# Mutating a minibinder against a CBS domain-containing protein

The target was a CBS domain-containing protein from Muribaculaceae.

Target sequence, possibly a single domain: MIPTHMDAIHISTARRIMEENEFSVSFLTAAGEIRHIDRAVSLRYDYLTGTRNIKCLFDDRPPNIRRIRDVFIYEINDIEVYI

Starting binder: MDKENLDALERMAKNWPEGGQAFLQKVISFYKANPDNSTEEFARAFREIAEEFAKANPDDALLQEILKGVLDQ

A model of the two together, with the target as the first chain:
């Protein structure tokens, strides 16, 4: 089924954005909690596990590395993601 | 679970393929029925529901990819 609102992007487009750009991302953790990162870059994607390491960037502290699952992403650059 | 979290789950459910929608709706229903659950209790239920759906839908490749994200924790 095609999503009903016009401003969502498909997960394949979201993956391309992450591979080519600095981005913001909102996602669900394995514990069911939402998280939002304002500035991140993609470092590595593991297609066997569906996980992605991202480098979270901050103005006032060192960056950190976080592992996320692409299918649990629900927004990229504040645009909803559909699968 | 706070309202922001529940709203995010409902938005994801609307944006997922039909089989994934059913999975998330069951998760949402569990959360609404058990508002006092700890994070660990919710995570366990999330995984159990994912196992149930993965077992019931062995030929749905997209659903299997989605549920792998839960089950490979």
């Amino acid at each position: 089924m095609i999503p009903t609102h016009m401003d969502a992007i498909h997960i394949s487009t979201a993956r391309r954005i992450m591979e080519e750009n600095e981005f913001s991302v909102s996602f669900l953790t394995a514990a069911g909690e939402i998280r939002h990162i304002d500035r991140a870059v993609s470092l590595r994607y593991d297609y066997l596990t569906g996980t992605r390491n991202i480098k979270c960037l901050f103005d006032d502290r060192p960056p950190n590395i976080r592992r996320i699952r692409d299918v649990f992403i629900y927004e990229i650059n504040d645009i909803e993601v559909y699968i | 679970m706070d309202k922001e979290n529940l709203d995010a789950l409902e938005r994801m459910a609307k944006n997922w393929p039909e089989g994934g929608q059913a999975f998330l709706q069951k998760v949402i229903s569990f959360y609404k029925a058990n508002p006092d659950n700890s994070t660990e209790e919710f995570a366990r239920a999330f995984r159990e529901i994912a196992e149930e759906f993965a077992k019931a839908n062995p030929d749905d490749a997209l659903l299997q990819e989605i549920l792998k994200g839960v089950l490979d924790q």

All structures and binding effects described here were predicted by computation, and none was measured.

## 1. I to V at position 66

In the prediction, this mutation seemed not to matter for binding. Binder I66, in helix 4, rested against target V71 and I83. The shorter valine reached only V71, so the second contact appeared dispensable. The starting design remained the baseline.

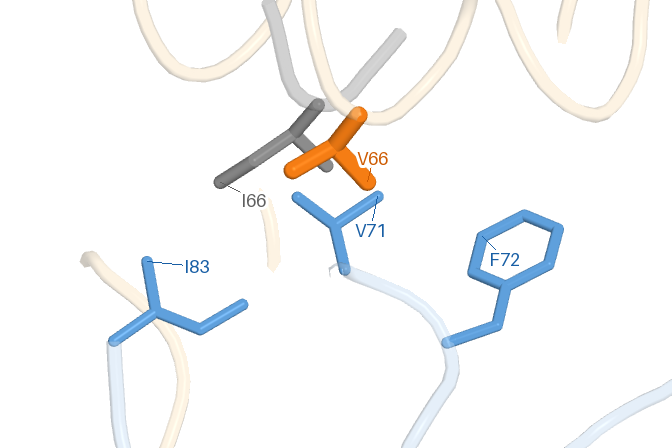
I to V at position 66, with the old side chain in gray, the new one in orange, and target V71, F72 and I83 in blue. Each close-up shows one of several predicted models, with close polar atoms joined by dashes; the text counts only contacts that most of the models share.

## 2. R to K at position 11, F to V at position 42

Once these mutations were introduced, predicted binding persisted essentially unaltered, and the baseline stayed. Lysine kept arginine's salt bridge to target E75, while binder K14 took over the one to E80, perhaps compensating. Valine only grazed target A31, where phenylalanine had covered A31 and G32.

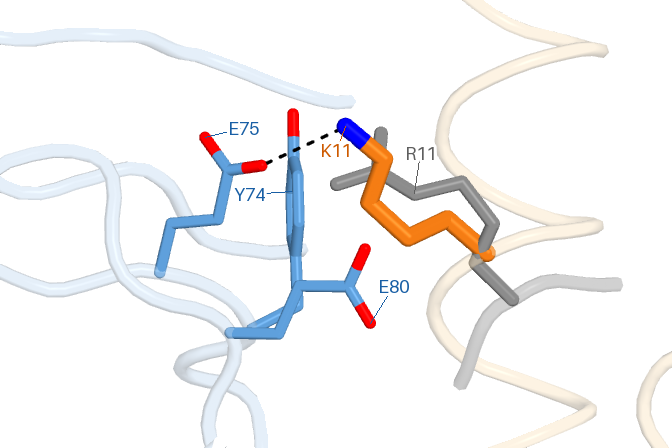
R to K at position 11, beside target Y74, E75 and E80.

## 3. M to L at position 12, P to M at position 17, F to I at position 46

Honestly, this candidate looked like a large step backward in the model and was dropped. Binder M12 had nestled among target L28, F72 and Y74, with P17 against target I83 and F46 against target F72. The mutant could not be placed reliably on the target, leaving the responsible change unknown.

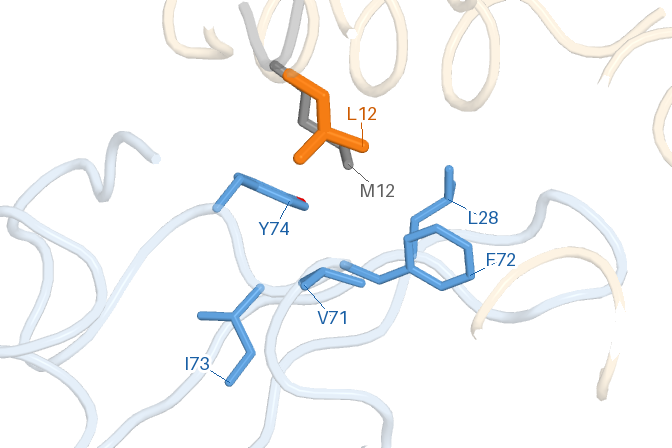
M to L at position 12, near target L28, F72 and Y74.

## 4. N to Q at position 5

As for this mutation, the binder ended up with better predicted binding, making it the new baseline. Both amides, in helix 1, hydrogen-bonded to the backbone of target G32 and I34, though glutamine shed asparagine's packing against E33 and I34. Its extra reach may have eased the bonding geometry, but the contacts alone did not explain the gain.

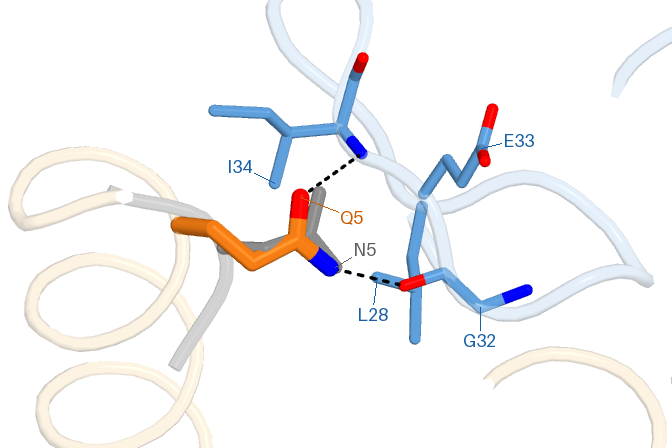
N to Q at position 5, alongside target G32, E33 and I34.

## 5. Q to R at position 5, R to P at position 11

This pair seemed to hurt predicted binding badly and was discarded. Binder R5 lost the hydrogen bonds to target G32 and I34, and P11 lost the salt bridges to target E75 and E80. Proline, which lacks a backbone NH, may also have distorted helix 1.

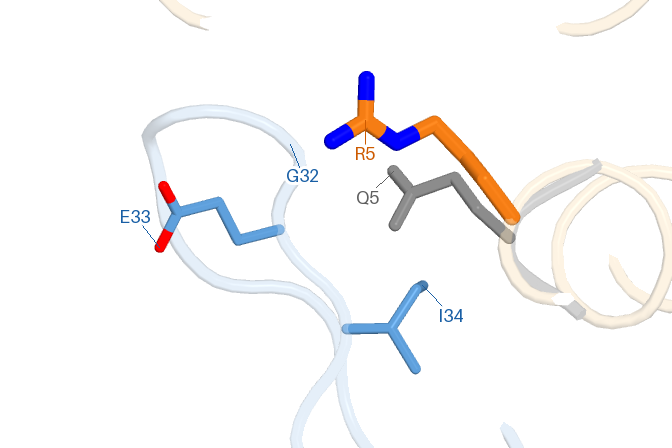
Q to R at position 5, with target G32, E33 and I34.

## 6. Q to D at position 5, N to M at position 15, A to R at position 43

With these three in place, the modelled interaction weakened, so the baseline held. Aspartate touched target I34 but could not donate glutamine's hydrogen bonds. Methionine kept asparagine's contact with target Y82 while losing its hydrogen bonds to E80 and I83. Arginine, like alanine, leaned on target A31. The lost polar contacts offered a plausible explanation.

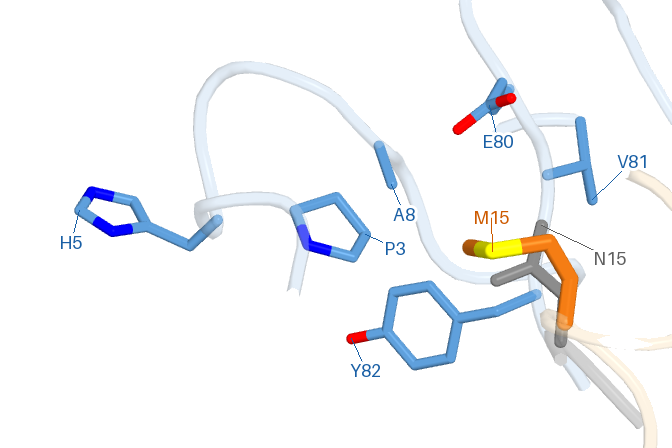
N to M at position 15, near target E80, V81 and Y82.

## 7. M to Y at position 12, F to L at position 42

Frankly, this mutant looked like a major setback in the prediction and was not kept. Methionine had spanned target L28 and Y74, whereas the bulkier tyrosine met only Y74. Leucine lost phenylalanine's contact with target G32, and binder Q5 lost its hydrogen bond to that same glycine.

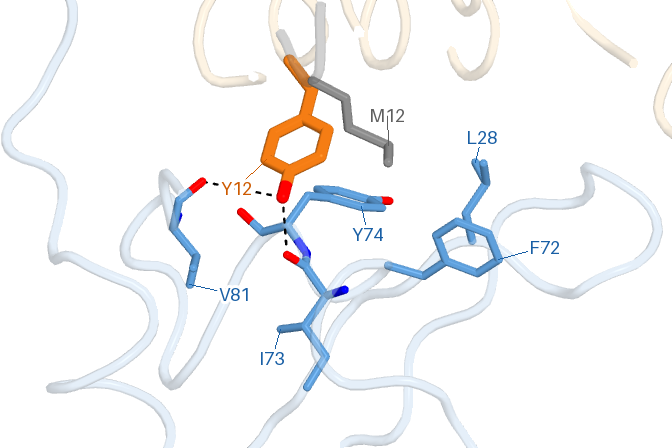
M to Y at position 12, with target L28, F72 and Y74.

## 8. N to S at position 37, L to F at position 62

As for this pair, predicted binding ended up better, and both joined the baseline. Loop position 37 made no lasting target contact before or after. In helix 4, however, phenylalanine reached target V71 and I83, which leucine had not. Covering those hydrophobic side chains plausibly helped, although neither mutation was tried alone. Binder E65 also settled against target V71.

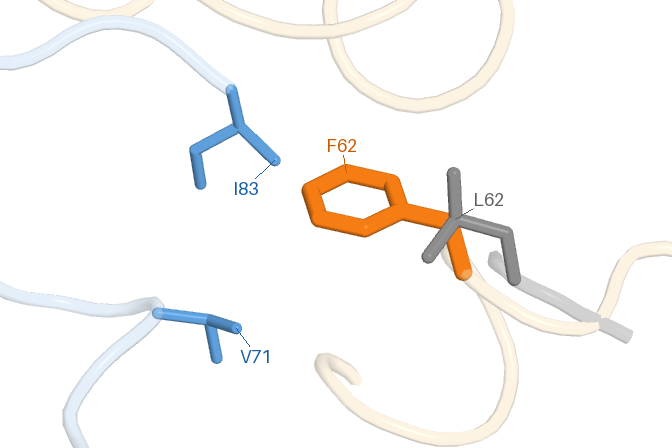
L to F at position 62, beside target V71 and I83.

## 9. N to H at position 15

This mutation seemed to hurt computed binding and was left behind. Histidine preserved asparagine's hydrogen bond to target E80, its packing against Y82 and its backbone pairing with I83, even adding packing against E80. The contacts did not account for the decline.

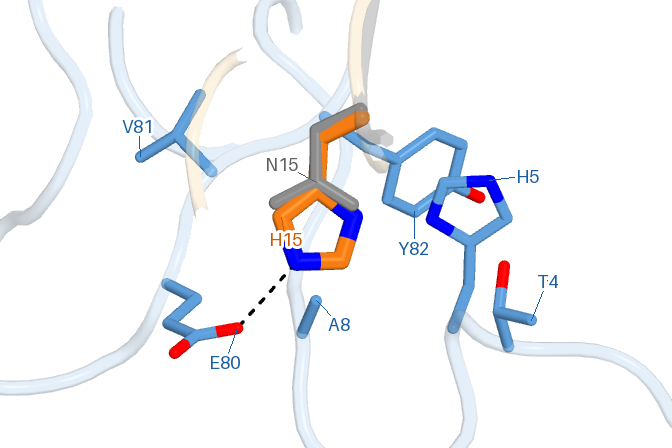
N to H at position 15, near target E80, V81 and Y82.

## 10. F to M at position 62

Once methionine was introduced, the predicted interaction weakened, so F62 stayed. The ring had covered target V71 and I83, while methionine merely brushed I83. Binder E65 and I66 also lost their respective contacts with target V71 and F72. A broad, rigid ring apparently suited this patch better than a flexible chain.

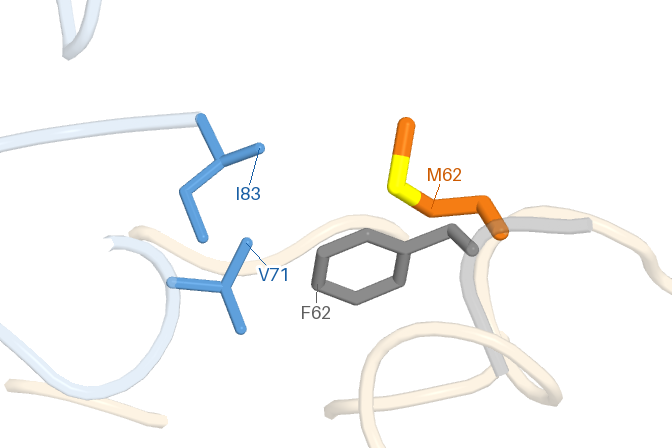
F to M at position 62, with target V71 and I83.

## 11. I to V at position 66

Honestly, on this newer baseline the valine mutant looked like a wash in the model, and it was not adopted. Both side chains touched target V71 and F72. Binder M12 gained contact with target F72, while binder E65 left target V71 and binder D72 lost a salt bridge to target R69.

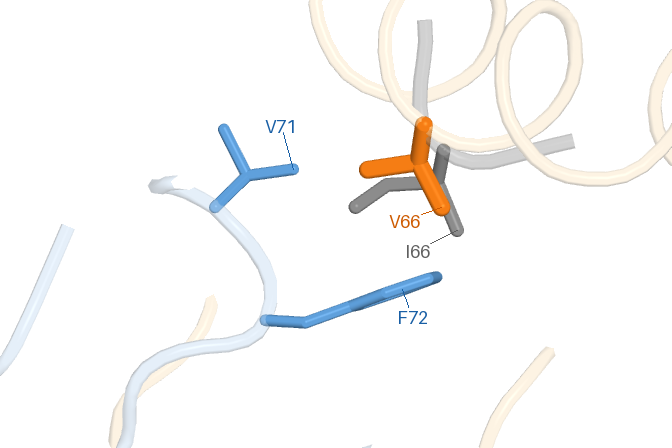
I to V at position 66, next to target V71 and F72.

## 12. I to V at position 66, K to D at position 68

As for this combination, the binder was predicted to bind better and became the baseline. Valine kept target F72 but let go of V71. Lysine had skimmed target L48 and R69, and aspartate skimmed only R69. Since valine alone had changed little, the gain probably depended on D68. A negative charge near R69 may have been more favorable than a positive one, even without a salt bridge.

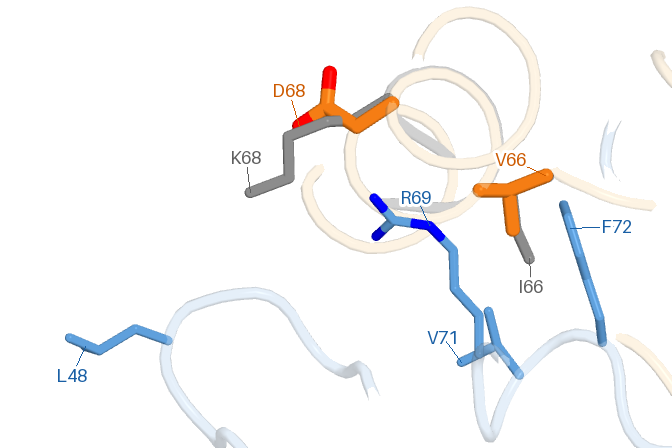
I to V at position 66 and K to D at position 68, with target L48, R69, V71 and F72.

## 13. V to S at position 27, F to W at position 30, T to K at position 39

Together these seemed to help predicted binding, and all three were carried forward. Positions 27 and 30, in helix 2, had no stable target contact in either version, and lysine, like threonine, only grazed target E33. Binder Q5 even lost its hydrogen bond to target I34. The interface offered no clear reason for the improvement.

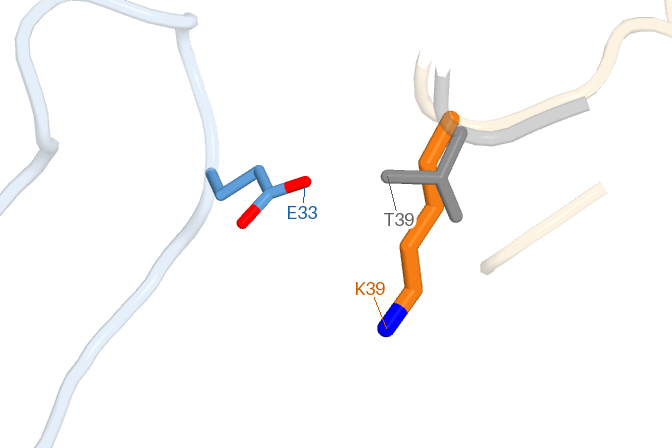
T to K at position 39, near target E33.

## 14. F to H at position 42, F to W at position 62

After these mutations went in, the modelled interaction weakened sharply, and both were rejected. Histidine gave up the packing against target G32, and binder Q5 lost its hydrogen bond there. Tryptophan kept target I83 but missed V71. Staying aromatic was evidently not enough at one or both sites.

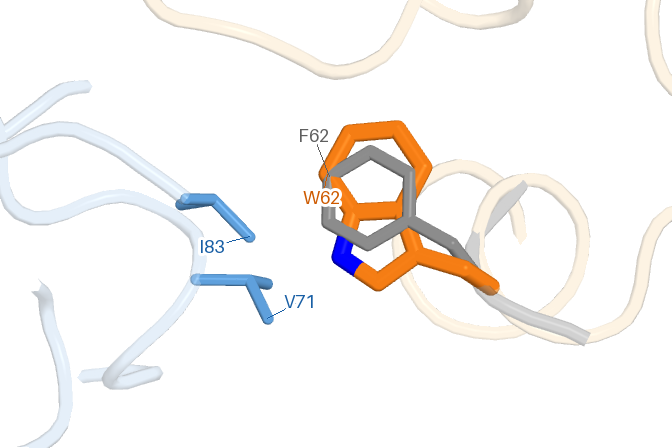
F to W at position 62, beside target V71 and I83.

## 15. L to E at position 9, A to G at position 43

In truth, this candidate looked like a step backward in the prediction, leaving the baseline unchanged. Charged glutamate lost leucine's hydrophobic contact with target L28. Glycine, lacking alanine's methyl group, hardly reached target A31 and may also have loosened helix 3.

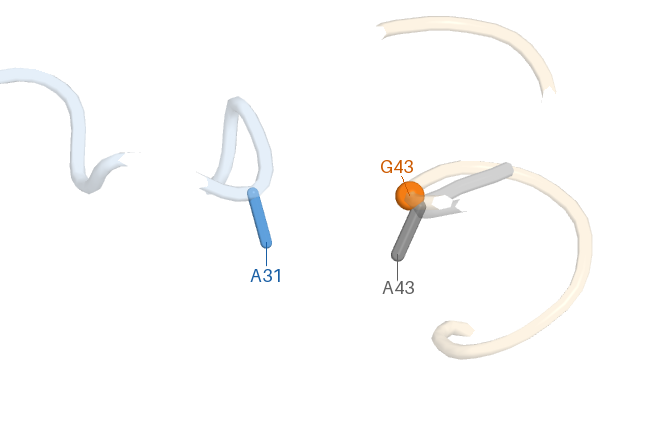
A to G at position 43, next to target A31.

## 16. R to H at position 11, W to F at position 16

As for these two, computed binding ended up far worse, and neither was kept. Histidine still touched target Y74 and E80, but a hydrogen bond to E80 replaced arginine's salt bridges to E75 and E80. In the following loop, phenylalanine retained tryptophan's contact with target I83 but lost F72. Either loss could have mattered.

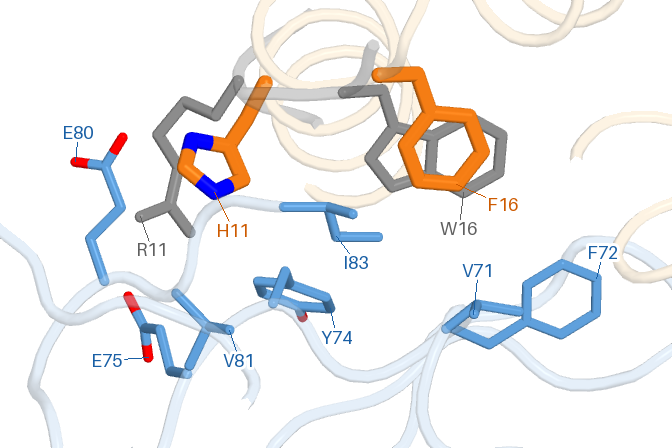
R to H at position 11 and W to F at position 16, with target F72, Y74, E75, E80 and I83.

## 17. F to Y at position 42, A to L at position 43

This pair seemed to hurt predicted binding severely and was set aside. Tyrosine kept the packing against target G32 and added a hydrogen bond to its backbone, while leucine, like alanine, touched target A31. Those contacts did not explain the drop, though crowding by larger side chains was one possibility.

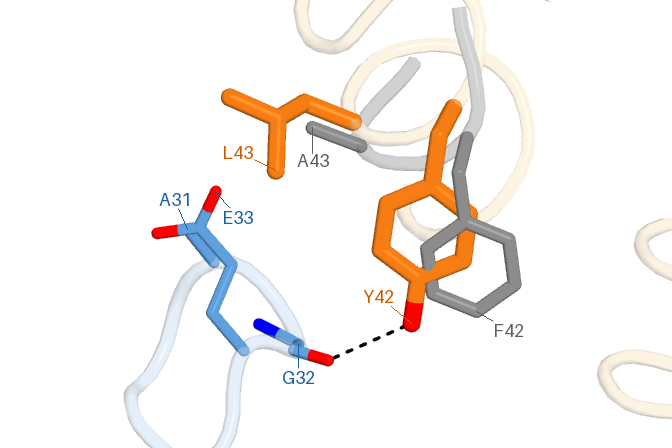
F to Y at position 42 and A to L at position 43, with target A31, G32 and E33.

## 18. Q to V at position 5, M to Q at position 12, E to D at position 65

Once all three were introduced, the predicted interaction weakened greatly, and the baseline stood. Valine traded the hydrogen bond to target G32 for packing against I34. Polar Q12 kept target L28 and Y74 but lost F72. The shorter D65 left target V71 and only brushed R69.

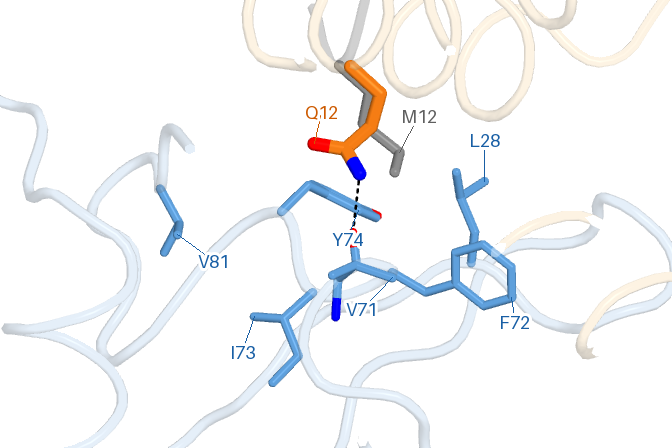
M to Q at position 12, among target L28, F72 and Y74.

## 19. W to Y at position 16, K to Y at position 39

Honestly, this mutant looked like a wash in the model and did not replace the baseline. Binder Y16 kept target I83 and exchanged F72 for packing and a backbone hydrogen bond at V71, perhaps an even trade. Binder Y39 rested against target E33, which lysine had scarcely reached.

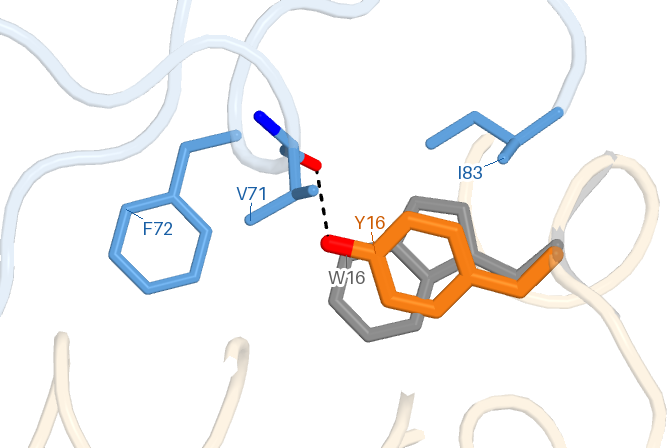
W to Y at position 16, beside target V71, F72 and I83.

## What this target wants from a binder

The best design was candidate 13, carrying Q5, S27, W30, S37, K39, F62, V66 and D68. It was predicted to bind far better than the start, with a confidently modelled interface.

Final binder: MDKEQLDALERMAKNWPEGGQAFLQKSISWYKANPDSSKEEFARAFREIAEEFAKANPDDAFLQEVLDGVLDQ

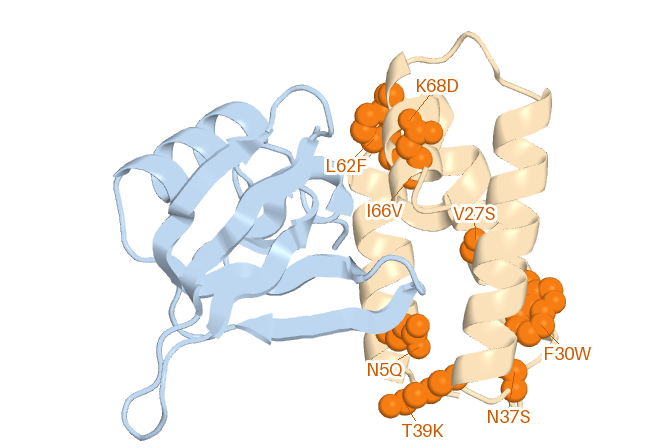
The final complex, with the target in pale blue, the binder in pale orange and side chains that differ from the start as orange spheres.

The predictions favored hydrophobic cover for target L28, V71, F72, Y74 and I83, supplied mainly by binder L9, M12, W16, P17, F62 and V66. Phenylalanine outperformed methionine at position 62, position 66 accepted isoleucine or valine, and position 16 tolerated tyrosine in one pairing. Every candidate replacing M12 fared far worse, though each carried other mutations. Binder F42, A43 and F46 covered target A30 to G32.

Around that core, the predictions favored glutamine at binder position 5 to bond with the target backbone, a positive side chain at 11 facing target E75 and E80, asparagine at 15 for target E80, Y82 and I83, and probably aspartate at 68 near target R69.

They argued against histidine at binder position 15 and, more tentatively because the mutations came in groups, against proline within helix 1, polar replacements at 9 or 12, and enlarging 42 and 43 together.